Editing a minibinder against HisH

The target is the bacterial imidazole glycerol phosphate synthase subunit HisH.

Target sequence: MAATTTTSARRSTRGSRARYARRSNSIRARAGRSRRPRASSVAEALALIDYGAGNLHSVYNALMAAGAHHVTVTAEPGIVRGAQRIVLPGVGSYKACMEGLSAPDGLIEALEERVLDDGVPFLGICVGMQLLATRGVEHGITEGLDWIPGEVKPIERTDPAIKVPHMGWNDVLQARHHDGSELIEEGEAYFLHSYHFQPDDGHHVAAMTDHGGGLVAAVARDNMLGVQFHPEKSQGYGLALLERFLDWKPS

Starting binder: MIEEIKKEAKEMFEENKEAYEDREDQLSMLWYLVNALFSVNGLPYTDEEADEMAEELLEELYR

Folding the sequences together gives this model.
């Protein structure tokens, strides 16, 4: 079942948006430095999506450290439509992130146009990866973007010794060869999550981690890459991943 | 159950706080921990309640 587009009735002024807006203002103040390349094809604009959730400060800094030239923190559809690369962060509940992403008029439509129709490179981080799923299963069901069919569901504590959330450094183990496998190398990354993404098609699984059993650490499809871990907190491993993403030319 | 969740959140915070650069980043981590622990224990919560508890815990940890 294709996910139904979120209706305009979902516009609300929830209190959590005010807390995230405080963080976003700090990041925007630091984004004033820009390069002015001569040709537009050599100056790649990156949109870091600000929908009121995600670790925008750390992600912005990590992208700049990885060599991004022009990072705009935005929720404006017009700016998204001009972006050459898109990063979708996310922290918190699946439902809250989908509501935040749905609230700005035209944002999801602009993302679909750039990512699905135009094929620009896309990276989803943590819950930003999970939103690619068909739905999130929490205390109820929240319909997601359905860009990589599957479900996001709770990590099962099949053994009392298994901690949830899965938090801290853990291995990233490559899955079988697929699109995007060159972006994900084996190593250690920093994880913080209590839900995991199970794609319907195992072909989309790019990497796994072991936390009382296998959990999906990364997904890939065409021009889309998603990681469950936080590259912005994964030191050299995370920086190298972001560097590869910035050079990535999917096709 | 709430006191056990707060205790676990503080323990996980102390084990991981060096991965978070400043107070706002640490507050976001605590918010996530509270949200996750309530969720996996099947306890209802609102975003506002999670925000309030995260702030309370951060103050307790630096008291």
């Amino acid at each position: 079942m294709a996910a139904t587009t979120t209706t305009s009735a979902r516009r609300s002024t929830r209190g959590s948006r005010a807390r995230y807006a405080r963080r976003s203002n700090s990041i925007r103040a630091r984004a004033g430095r820009s390069r002015r390349p001569r040709a537009s094809s050599v100056a790649e604009a990156l949109a870091l999506i600000d929908y009121g959730a995600g670790n925008l400060h750390s992600v912005y800094n990590a992208l700049m450290a990885a060599g991004a030239h022009h990072v705009t923190v935005t929720a404006e559809p017009g700016i998204v439509r001009g972006a050459q690369r898109i990063v979708l962060p996310g922290v918190g509940s699946y439902k809250a992130c989908m509501e935040g992403l749905s609230a700005p008029d035209g944002l999801i439509e602009a993302l679909e146009e750039r990512v699905l129709d135009d094929g620009v490179p896309f990276l989803g981080i943590c819950v930003g990866m999970q939103l690619l799923a068909t739905r999130g299963v929490e205390h109820g069901i929240t319909e997601g973007l359905d860009w990589i069919p599957g479900e996001v569901k709770p990590i099962e504590r099949t053994d009392p010794a298994i901690k949830v959330p899965h938090m801290g450094w853990n291995d990233v183990l490559q899955a079988r060869h697929h699109d995007g496998s060159e972006l994900i190398e084996e190593g250690e990354a920093y994880f913080l999550h209590s839900y995991h993404f199970q794609p319907d098609d195992g072909h989309h699984v790019a990497a796994m981690t072991d936390h009382g059993g296998g959990l999906v650490a990364a997904v890939a499809r065409d021009n889309m890459l998603g990681v469950q871990f936080h590259p912005e907190k994964s030191q050299g491993y995370g920086l190298a991943l972001l560097e590869r993403f910035l050079d990535w030319k999917p096709s | 159950m709430i006191e056990e969740i707060k205790k676990e959140a503080k323990e996980m915070f102390e084990e991981n706080k060096e991965a978070y650069e400043d107070r706002e980043d640490q507050l976001s981590m605590l918010w996530y921990l509270v949200n996750a622990l309530f969720s996996v224990n099947g306890l209802p919560y609102t975003d506002e309640e999670a925000d309030e508890m995260a702030e309370e815990l951060l103050e307790e940890l630096y008291r």

Nothing here is measured in a lab: the structures are computed, and each effect is judged by how a prediction model rates the interface.

What happens if the starting binder, our first template, takes Y20→F in a loop and Y32→E in helix 2? Predicted affinity stays about level. F20 still rests against the target's Y190 and K233, but lacks the hydroxyl that hydrogen bonded to Y190. As the binder shifts, E32 keeps the target's L192 and loses V91, G92 and a bond to the S194 backbone. The template stays.

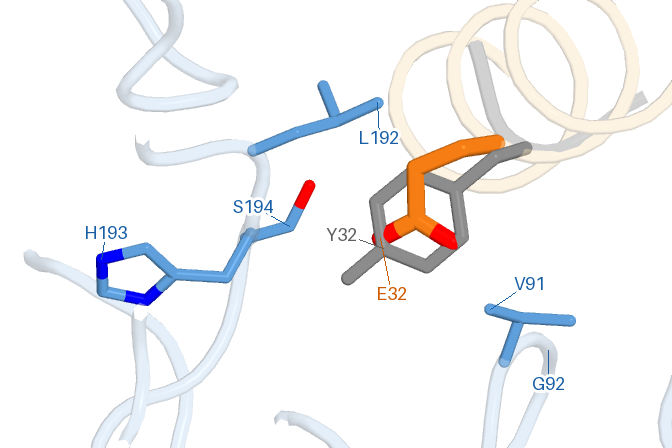
Y32→E beside target V91, G92, L192 and S194, with the old side chain gray, the new one orange and target residues blue. Throughout, dashed lines are the polar contacts of just the one model drawn; a bond that most other predictions lack is treated as absent in the text.

How about D22→G in the loop with N35→R in helix 2? This mutant is a better predicted binder and becomes the template. Neither position touches the target steadily before or after, so their contacts do not explain the gain. The binder does settle differently, perhaps helped by glycine's flexible backbone, but the two edits cannot be separated.

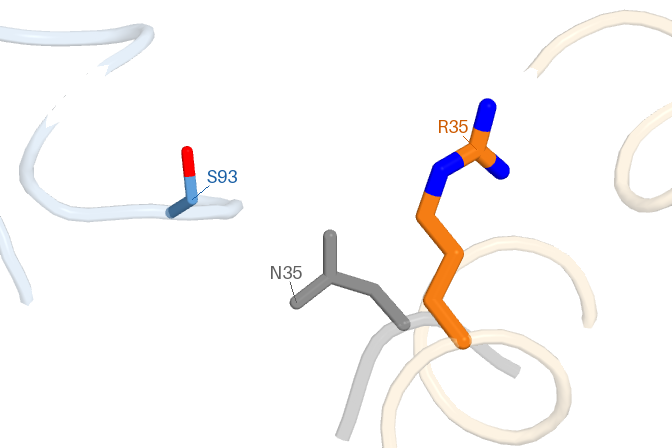
N35→R, shown with target S93.

What does A19→V do in helix 1? It is expected to enhance affinity, and it joins the template. Alanine touched the target's Y190 and hydrogen bonded through its backbone to K233. Valine lies against both, without that bond. Its two extra methyl groups probably fill space between the aromatic ring and the lysine's hydrocarbon stem.

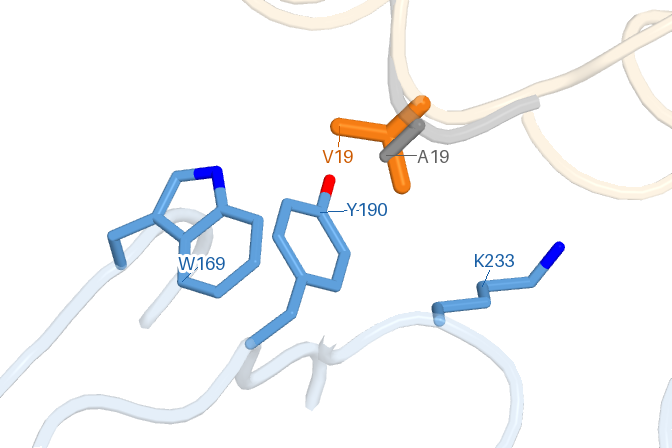
A19→V among target W169, Y190 and K233.

What follows from combining N16→G in helix 1, Y20→R in the loop and L37→P in helix 2? The mutant is a far poorer predicted binder and cannot be placed reliably on the target. N16 and Y20 both hydrogen bonded to the target's Y190, while L37 only grazed V164 and P165. Losing those bonds may matter, as may the tendency of glycine and proline to destabilize helices.

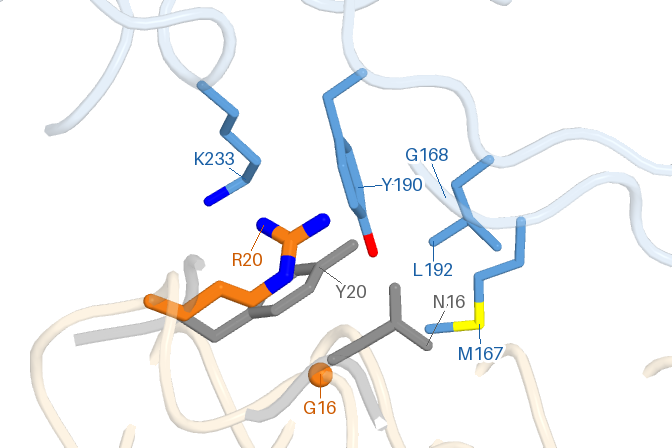
Y20→R and N16→G laid onto the template's pose, near target M167, Y190 and K233.

And V19→D with W31→R in helix 2? These edits are expected to reduce affinity sharply. D19 still meets the target's Y190 and forms hydrogen bonds to W169 and K233, while R31 loses the tryptophan's faint touch on G92. Stripping water from a charge beside aromatic rings may cost more than the new bonds repay, though either edit could be responsible.

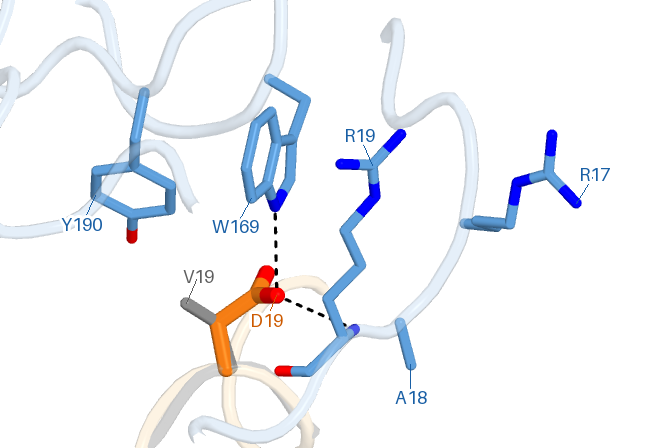
V19→D near target W169 and Y190, with the old binder laid onto the new pose.

How does N16→I fare alongside A36→Q in helix 2? It makes a much poorer predicted binder, with no dependable placement. Isoleucine cannot reproduce the asparagine's hydrogen bond to the target's Y190. Glutamine may also be too long for the spot where alanine sat against the target's P165.

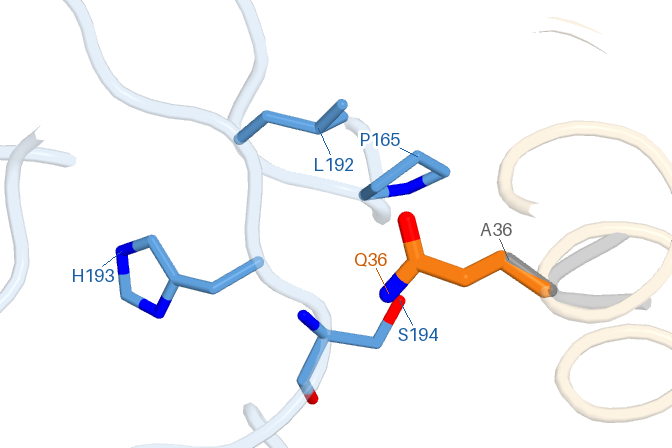
A36→Q laid onto the template's pose, near target P165, L192, H193 and S194.

What of E8→Q in helix 1 with L37→F? The pair is expected to reduce affinity. Position 8 loses a marginal contact with the target's R157, and the larger F37 reaches P165. The binder shifts: its R35 gains a salt bridge to the target's E138, but its Y32 loses a hydrogen bond to S194. New contacts in one place can come at a price in another.

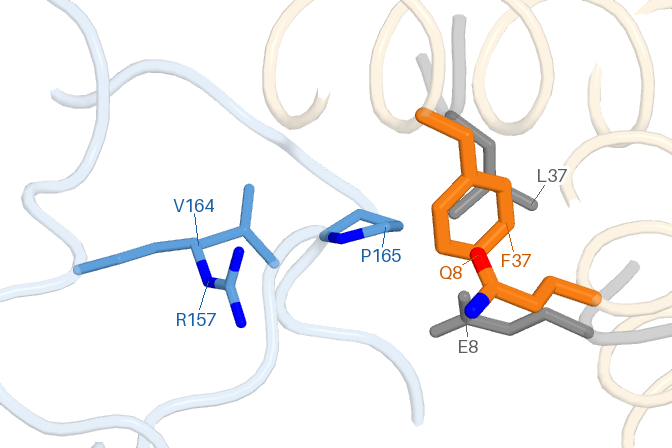
L37→F and E8→Q with target R157, V164 and P165.

Where do N16→Q, Y32→E and S39→L, also in helix 2, take the design? They give a better predicted binder, and all three enter the template. Q16 preserves the contacts with the target's M167 and Y190, hydrogen bond included. E32 gives up the target's G92 and P165 but keeps L192, H193 and the hydrogen bonds to S194. Where serine barely reached the target's H139, L39 lies against Y195, a ring well suited to a nonpolar partner. The pose shifts too, and no single edit can claim the gain.

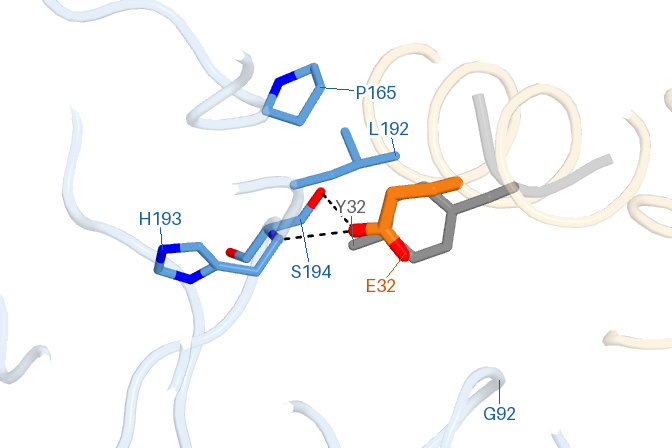
Y32→E among target G92, P165, L192, H193 and S194.

What comes of D25→E and L33→I, both in helix 2? Expected affinity hardly changes, and the template stands. The longer acid keeps the salt bridge to the target's K233 and moves its hydrogen bond from N55 to S58. I33 stays on the target's M167 but lets go of P165, at no evident net cost.

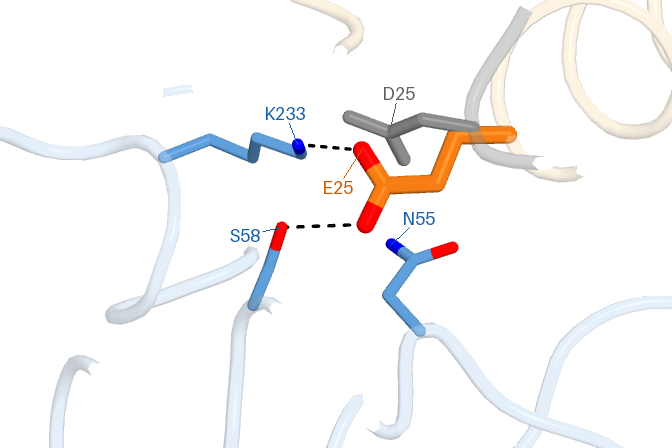
D25→E with target N55, S58 and K233.

What if the edits are E32→A and L39→A? The result is a far poorer predicted binder. A32 still touches the target's L192 but loses H193 and the bonds to S194, and A39 falls short of Y195. Alanine suits helices, so the likelier cause is the missing side-chain contacts at one or both positions.

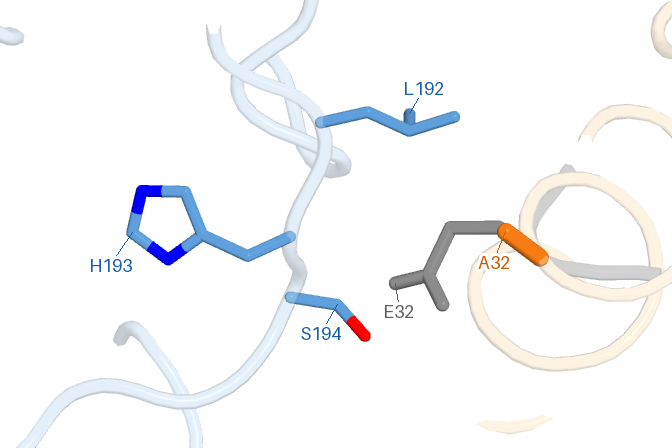
E32→A beside target L192, H193 and S194.

How does Q16→H compare with the template? It is an equivalent predicted binder and is not kept. Histidine touches the target's M167 and Y190 and hydrogen bonds to Y190, just as glutamine and asparagine do. The position seems to accept several shapes that offer a polar group to the tyrosine's hydroxyl.

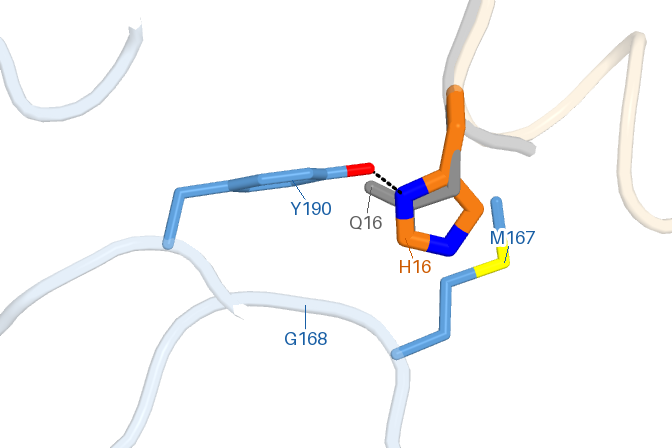
Q16→H beside target M167, G168 and Y190.

What about W31→F alone? Predicted affinity is much the same, so tryptophan stays. The smaller ring covers the target's G92 but no longer S93, and the binder's R35 gains a hydrogen bond to the G92 backbone. Glycine leaves its backbone exposed, and apparently either flat ring can lie there.

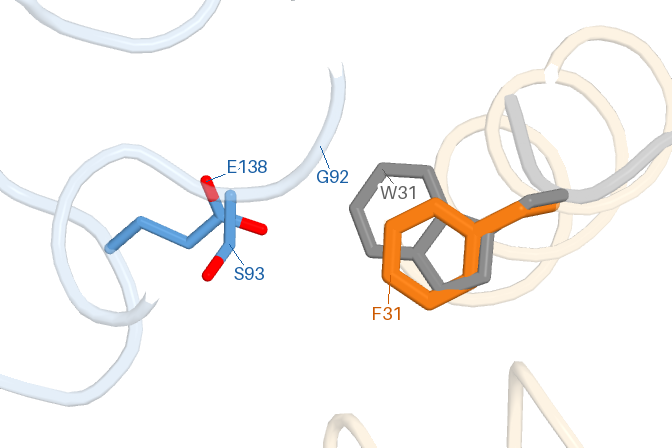
W31→F with target G92, S93 and E138.

And D25→E by itself? It is expected to leave affinity about unchanged, and aspartate remains in the template. E25 again touches the target's N55, bonds to S58 and pairs with K233. With the edit isolated, we can infer that this site tolerates either length of acid.

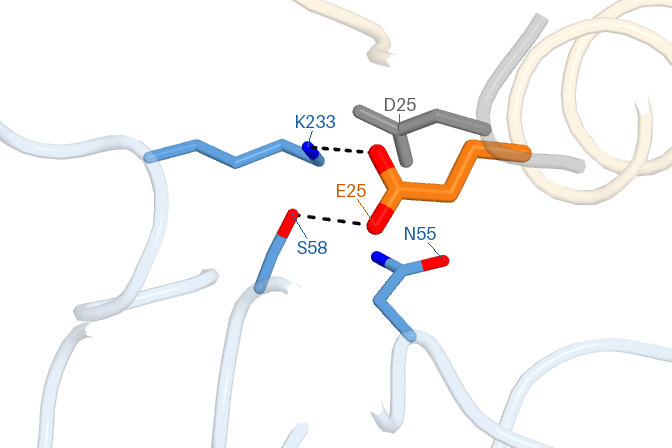
D25→E near target N55, S58 and K233.

What is the effect of V19→A with R35→D? The pair is expected to reduce affinity greatly. In this template R35 lies against the target's Y195 and forms a salt bridge with E138, whereas D35 only brushes H139 and Y195. Hydrogen bonds from binder E32 to target S194 and from binder Y45 to target E138 also go. Reversing the charge near E138 probably hurts, but the mutant also undoes the favorable valine edit.

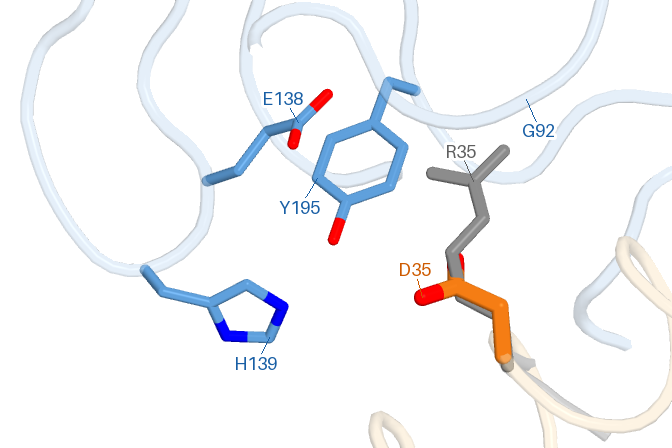
R35→D among target G92, E138, H139 and Y195.

How do E24→I and D25→M in helix 2 play out with Y45→D in the following loop? They yield a much poorer predicted binder. I24 leaves the target's N55, and M25 touches it but forms neither the hydrogen bond nor the K233 salt bridge. D45 trades a bond to the target's E138 for bonds to H139 and Y195, while the binder's E32 loses its hold on S194. Any of these losses could contribute.

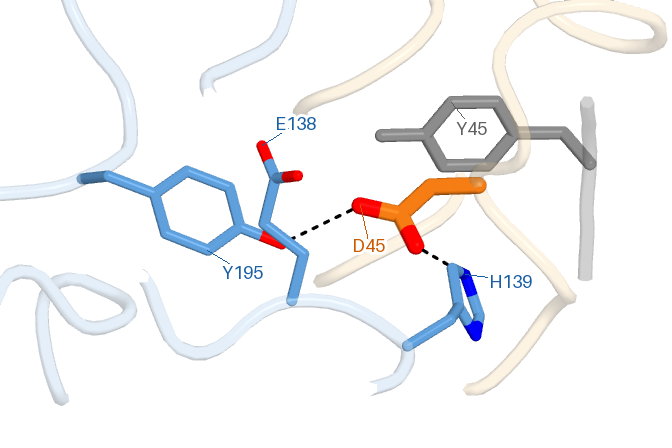
Y45→D with target E138, H139 and Y195.

What would you expect from E32→L with R35→H? Predicted affinity falls steeply, and the binder's position becomes uncertain. Leucine's side chain cannot hydrogen bond to the target's S194. Histidine, shorter than arginine and mostly neutral, is unlikely to replace the salt bridge to the target's E138.

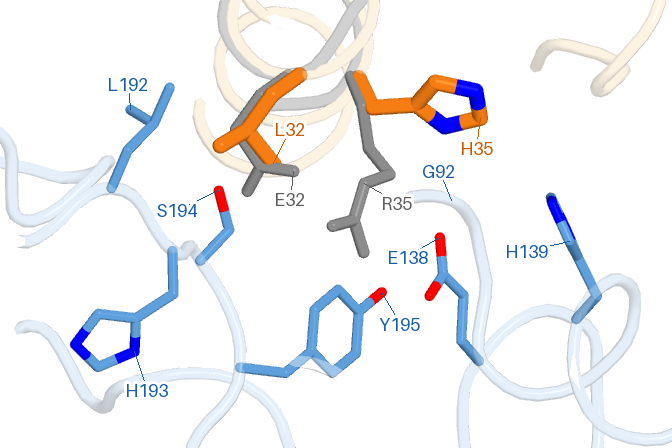
E32→L and R35→H laid onto the template's pose, near target E138, L192, S194 and Y195.

How does V40→Y in helix 2 turn out? It is a comparable predicted binder, and valine is retained. Tyrosine keeps the target's R157 and V164 and adds hydrogen bonds to the backbones of I155 and S194, while the binder's A36 loses V164. The added bonds may merely replace ones made with water.

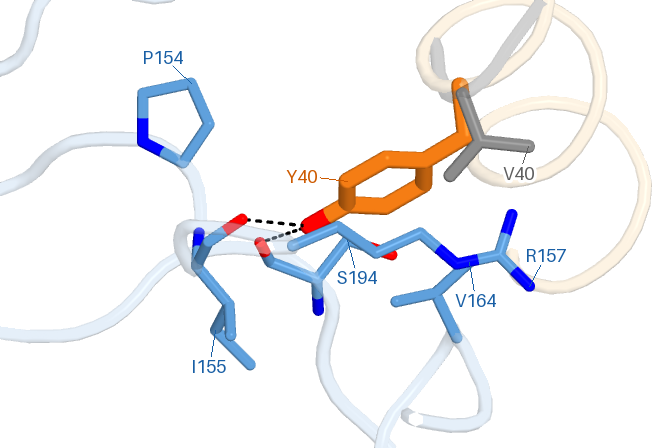
V40→Y near target I155, R157, V164 and S194, with the old binder laid onto the new pose.

What results from A36→I, Y45→K and, in helix 3, D47→N? This mutant is a far poorer predicted binder, with no trustworthy pose. Isoleucine may crowd the target's V164 and P165, where alanine fitted. The other edits could disturb hydrogen bonds from Y45 to the target's E138 and from D47 to its S93 and H139. Removing D47's negative charge near E138 does not rescue the combination.

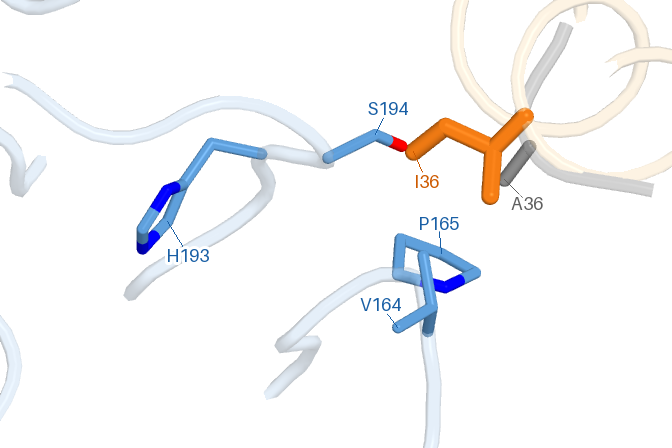
A36→I laid onto the template's pose, near target V164, P165, H193 and S194.

The best design overall carries N16→Q, A19→V, D22→G, Y32→E, N35→R and S39→L. It is a far better predicted binder than the start, and its interface is modelled with confidence.

Final binder: MIEEIKKEAKEMFEEQKEVYEGREDQLSMLWELVRALFLVNGLPYTDEEADEMAEELLEELYR

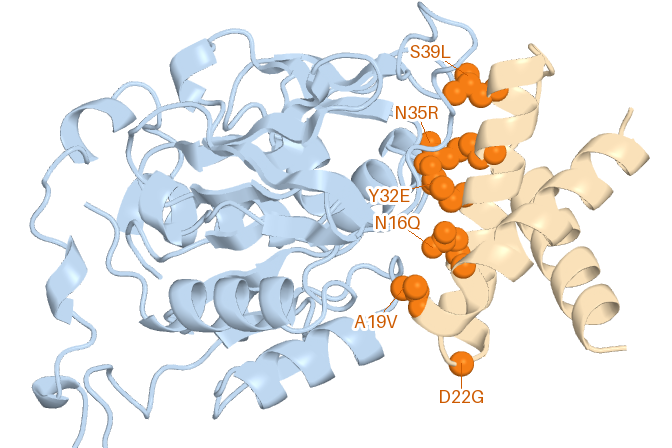
The final complex, with the target pale blue, the binder pale orange and side chains that differ from the start as orange spheres.

So what does this target want? Around its M167, Y190 and K233, the predictions favor a binder with a hydrogen-bonding side chain at 16, valine at 19, an aromatic ring at 20 and an acid at 25. Valine is the only gain traced to a single edit. Along binder helix 2, they favor an aromatic at 31 over target G92, a residue at 32 that bonds to target S194, arginine at 35 facing target E138, and leucine at 39 against target Y195. Binder M12, L33, A36 and V40 cover the target's nonpolar V164, P165 and M167, with 36 apparently best kept small.

The predictions disfavor acids at binder positions 19 and 35, bulk at 36, nonpolar replacements at 16, 25 and 32, and glycine or proline within the helices. Each of these warnings comes from mutants with several edits, so the share of any one position remains an inference.